Q: Signal peptidase I, the enzyme that cuts signal peptides from exported proteins, presents a site where greasy strands lie among loops bearing polar and charged groups. How can a nanobody cover the greasy parts without stranding polar groups away from water?

The target, from Actinomycetota, is: MSKFGRFGLVAVAGESMEPTFLNGDWLLVIWGAALKATNAVVIEREDRPGVFLVKRITRIENGKYWVEGDNKNRSTDSRTWGTLDEKEIVARVILRVRKGR

The starting nanobody is: QVQLVESGGGLVQPGGSLRLSCVASGFSDVFFLGLGMGWFRQAPGKEREGLSRIEINGDGTTSYSDSVKGRFTISRDNAKNTVYLQMNSLKPEDTAVYYCAREFPRYDRPGEYGYWGQGTQVTVSS

A: Comparing candidates, each against the running best, shows which side chains suit the site. All structures and outcomes here come from a structural model, so they are plausible predictions that no measurement has confirmed. Numbering is sequential along each chain, with no antibody scheme.

Q: What does F32L, in the binder's CDR1, do?

A: Its predicted effect is negative. Leucine is greasy but lacks the ring. Neither the start nor this candidate has a reliable pose, so contacts cannot explain the result.

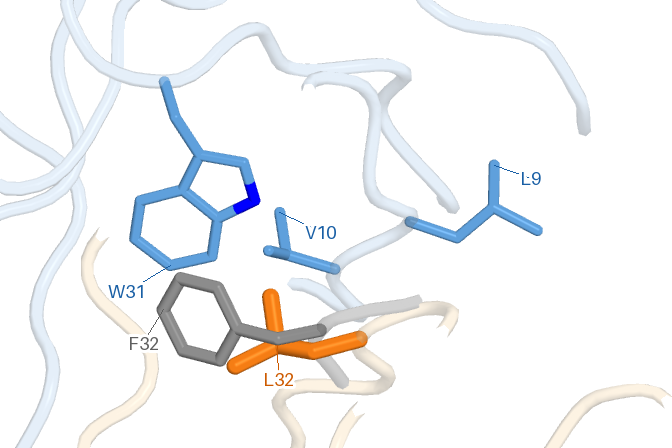
F32L near target L9, V10 and W31, with the old binder laid onto the new pose, the old side chain gray, the new orange and target residues blue. Here and below, any dashes link polar atoms that lie close in one sampled model; the text counts only contacts that most of the models share.

Q: And F32Y, which adds a hydroxyl to the ring?

A: That is also predicted to be negative. The binder's placement remains uncertain, and F32 stays.

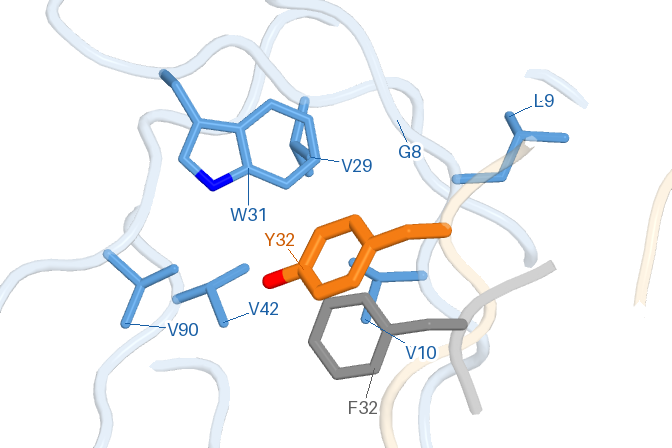
F32Y with target residues including V10, W31 and V42.

Q: What about L35D, also in CDR1?

A: The predicted effect is positive, and this becomes the running best. The binder now takes a definite pose, although D35 has no consistent target contact. A small polar residue may suit the loop better than a greasy one.

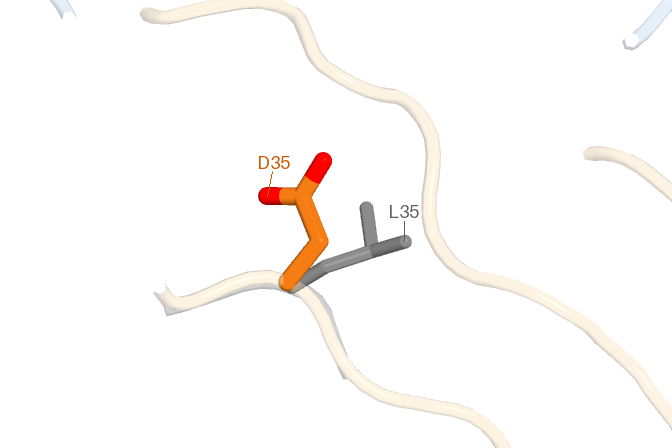
L35D, with no target residue close enough to draw.

Q: With D35 in place, how does P105M in CDR3 fare?

A: It has a negative predicted effect. P105 rests against target F52, whereas methionine leaves the pose uncertain. Proline's rigid ring probably helps shape the loop for that contact.

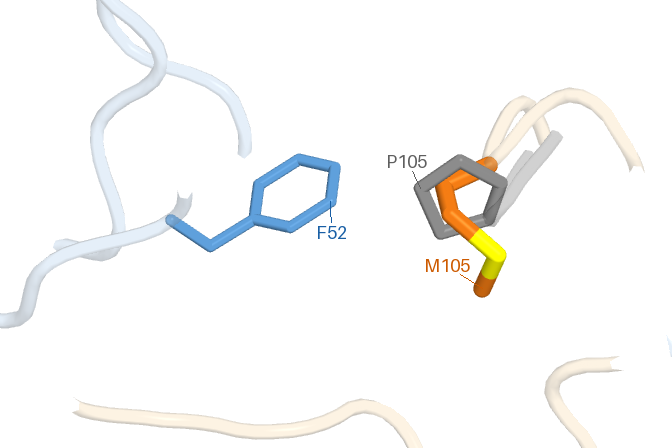
P105M beside target F52.

Q: What happens with Y115R, at the end of CDR3?

A: The prediction is negative. Y115 hydrogen-bonds to target E44 and lies against P49 and G50; arginine keeps only the P49 contact, forming no salt bridge with E44. Binder L33 also loses target V10, and binder R102 its bond to the G50 backbone.

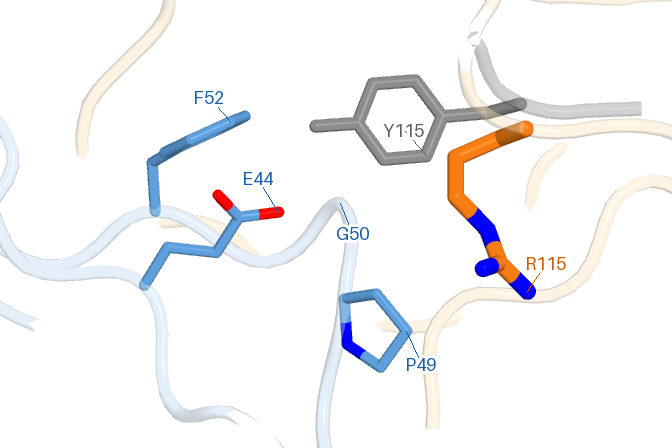
Y115R with target E44, P49, G50 and F52.

Q: And Y107D, in the same loop?

A: Here the predicted effect is strongly negative. Tyrosine packs against target R6 and W31, and with aspartate no dependable pose remains. A short acid presumably cannot replace that broad surface, even near an arginine.

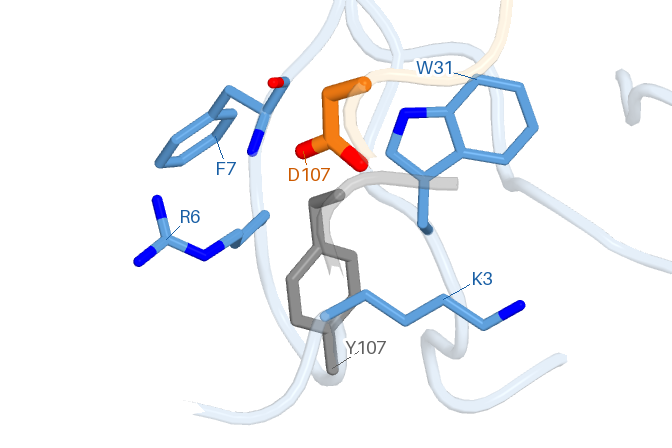
Y107D with target K3, R6, F7 and W31.

Q: What does N57Y do in CDR2?

A: The effect is predicted to be positive, so Y57 joins D35 in the running best. Neither asparagine nor the larger tyrosine touches the target consistently at this stage, leaving the gain unexplained.

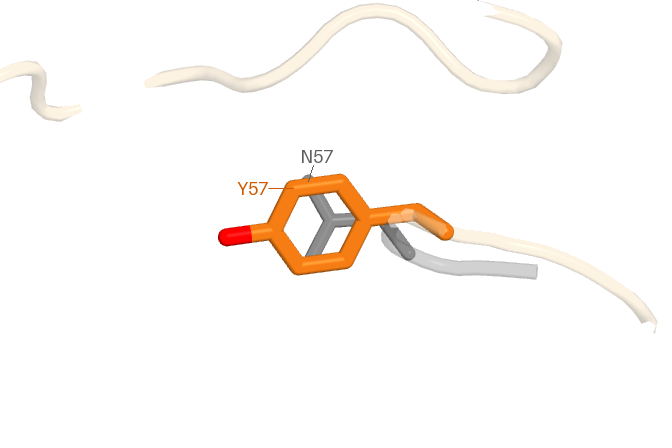
N57Y, with no target residue near enough to show.

Q: How about R102M in CDR3?

A: Its predicted effect is neutral, and R102 stays. Arginine touches target G50 and hydrogen-bonds to its backbone; methionine has no lasting contact. The pose shifts, costing binder P105, Y107 and Y115 interactions with target F52, R6 and E44, respectively. Meanwhile, binder Q1 gains a backbone bond to G50, and binder F31 and L33 reach target A11, which may compensate.

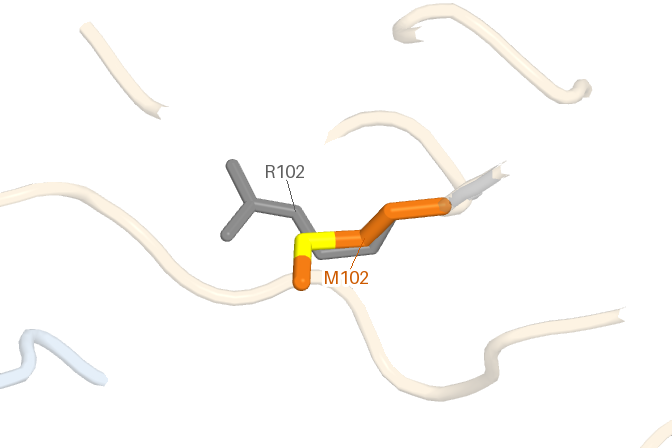
R102M, with the old binder laid onto the new pose and no target residue close enough to draw.

Q: Back in CDR1, what follows from D29L?

A: A large negative effect is predicted. D29 pairs its backbone with those of target A13, G14 and F52, hydrogen-bonds to S16 and the V54 backbone, and rests on L53. With leucine the pose becomes unreliable, probably because its side chain cannot accept hydrogen bonds within this polar network.

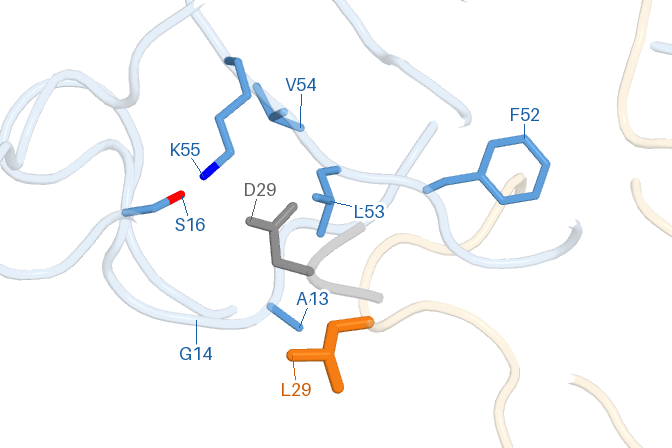
D29L with target residues including A13, G14, S16 and V54.

Q: And D29I?

A: This too is strongly negative in the prediction, with no settled pose. Two differently branched hydrocarbons fare alike, suggesting that the missing carboxylate matters more than their shape.

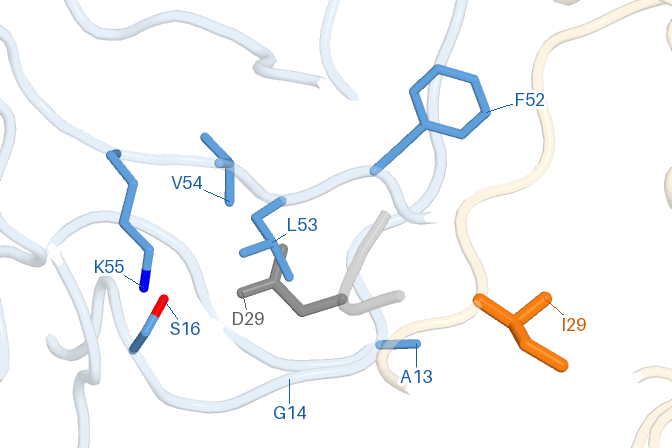
D29I laid onto the earlier design's pose, with target residues including G14, S16 and V54.

Q: What about its neighbor, with V30Q?

A: The predicted effect is again strongly negative. V30 nestles among target V10, V12, V42, F52, L53 and V54 and pairs with the F52 backbone. Glutamine leaves no trustworthy pose; its longer, polar side chain is probably costly to bury in that greasy pocket.

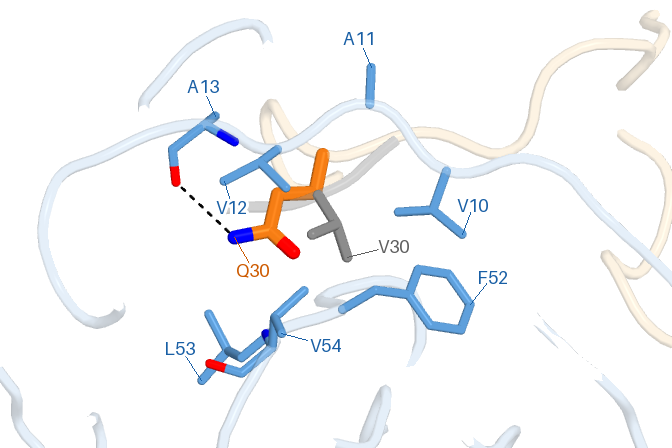
V30Q with target residues including V10, V12, F52 and V54.

Q: What does Y107F do in CDR3?

A: It is predicted to be neutral, so tyrosine stays. Phenylalanine still lies against target R6 and W31, although the hydrogen bond from the binder's backbone to R6 disappears. The hydroxyl seems dispensable.

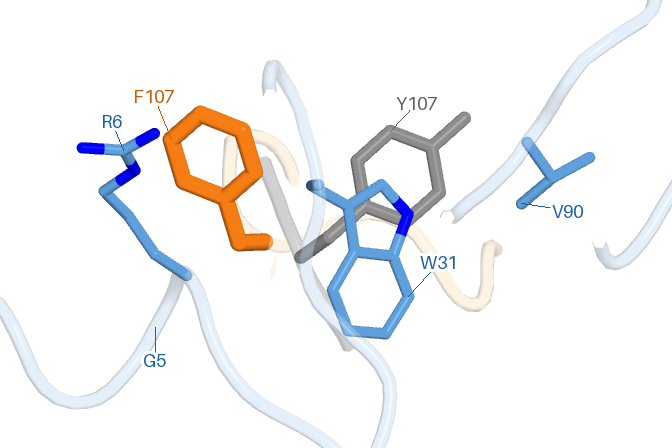
Y107F with target G5, R6, W31 and V90.

Q: And Y107M?

A: This mutation has a positive predicted effect and enters the running best. Methionine also lacks the backbone bond, but keeps the packing against target R6 and W31 and adds G5. Binder Y115 gains packing against target E44. Taken with aspartate and phenylalanine, this suggests that position 107 needs nonpolar bulk, with a flexible chain fitting better than a ring.

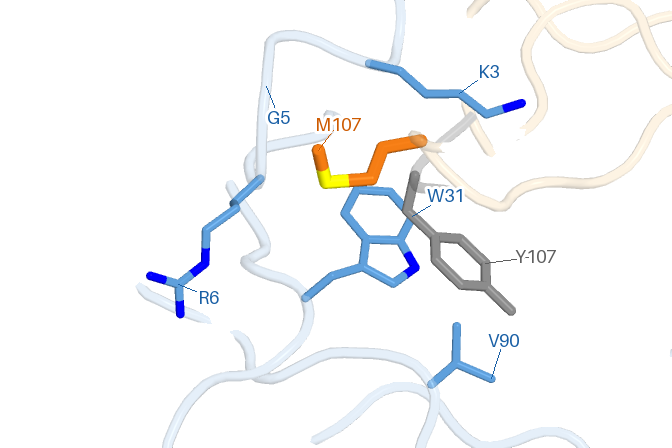
Y107M with target K3, G5, R6, W31 and V90.

Q: How does F104S, also in CDR3, fare?

A: The prediction is positive, and S104 is carried forward. F104's backbone bonds to target K3, while serine has no regular partner. However, binder P105 gains a backbone bond to target W31, and binder R106 gains a salt bridge with E44 and a bond to the K87 backbone. Binder V30 loses target V12 and V54. Removing the ring may let CDR3 settle more favorably.

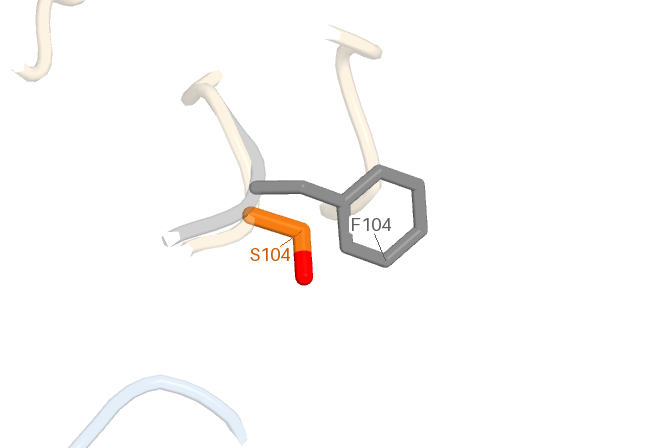
F104S, with no target residue within drawing distance.

Q: What about R106M in that loop?

A: A negative effect is predicted. Arginine's links to target K3, E44 and K87 give way to a glancing touch on W31. Binder P105, M107 and Y115 lose contacts too, though V30 and R102 gain some. The charged tip probably helps anchor CDR3.

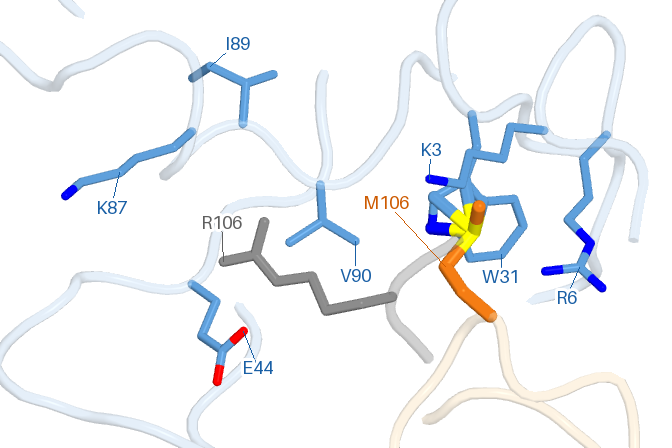
R106M with target residues including K3, W31, E44 and K87.

Q: What does D35M do in CDR1?

A: Its predicted effect is negative. In the running best, D35 now hydrogen-bonds to target S2, whereas methionine only grazes M1 and F52. Binder V30 regains target V12 and V54, but binder R102 and M107 lose F52 and R6, respectively. Both leucine and methionine trail aspartate, suggesting a preference for polarity.

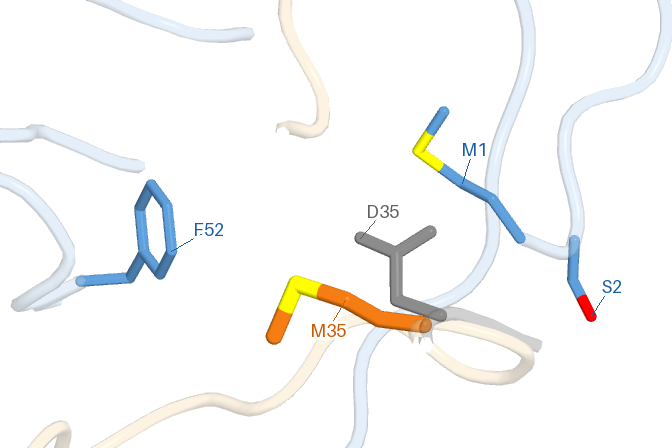
D35M with target M1, S2 and F52.

Q: And S28W, in the same loop?

A: The predicted effect is large and negative. Serine touches target F52 and hydrogen-bonds to its backbone; tryptophan instead bonds to the G50 backbone and leans on V51. Binder D29 gains packing against target V54 and a salt bridge with K55, but binder V30 trades L53 for A11, and binder R102 loses F52. The bulky ring probably disturbs how the loop sits.

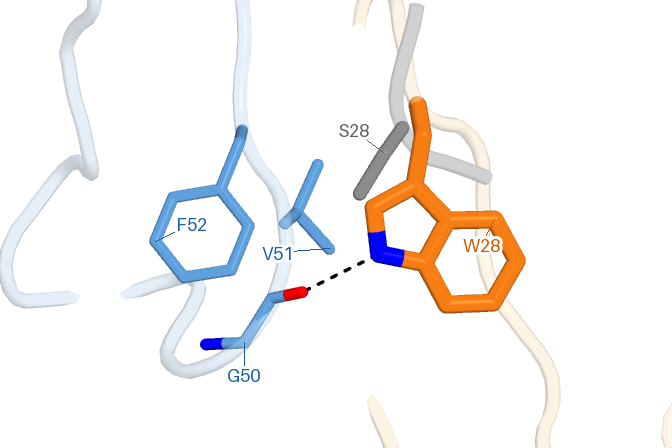
S28W with target G50, V51 and F52.

Q: Which candidate is best overall?

A: The one carrying L35D, N57Y, F104S and Y107M. Their combined predicted effect is strongly positive relative to the start, and the interface is modelled with confidence.

Its sequence is: QVQLVESGGGLVQPGGSLRLSCVASGFSDVFFLGDGMGWFRQAPGKEREGLSRIEIYGDGTTSYSDSVKGRFTISRDNAKNTVYLQMNSLKPEDTAVYYCARESPRMDRPGEYGYWGQGTQVTVSS

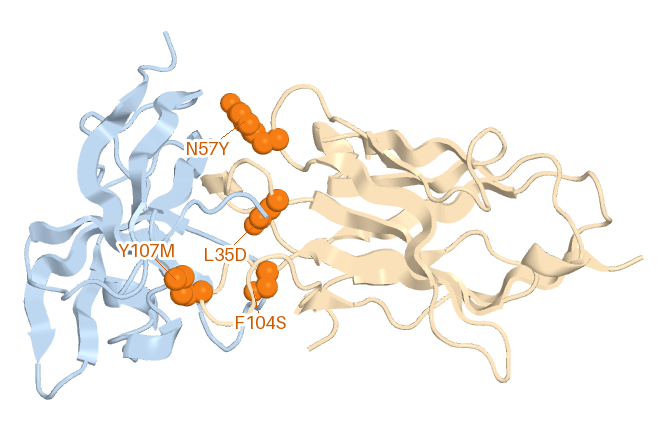
The whole final complex, with the target pale blue, the binder pale orange and side chains that differ from the start as orange spheres.

Q: So what does this target want from a binder?

A: The predictions favor a CDR1 whose backbone pairs with target L9, A11, A13, G14 and F52. That loop does best with a small S28, a carboxylate at 29, a compact greasy V30 and a polar D35. Binder F32 covers target V10, W31, V42 and F52, while binder L33 and CDR2's Y57 both meet target W26.

In CDR3, they favor a small residue at 104, proline at 105 against target F52, and flexible nonpolar bulk at 107 against R6 and W31, with binder R106 and Y115 engaging target E44. Above all, they advise against bulk at 28, hydrocarbons at 29, a long polar side chain at 30 and a short acid at 107.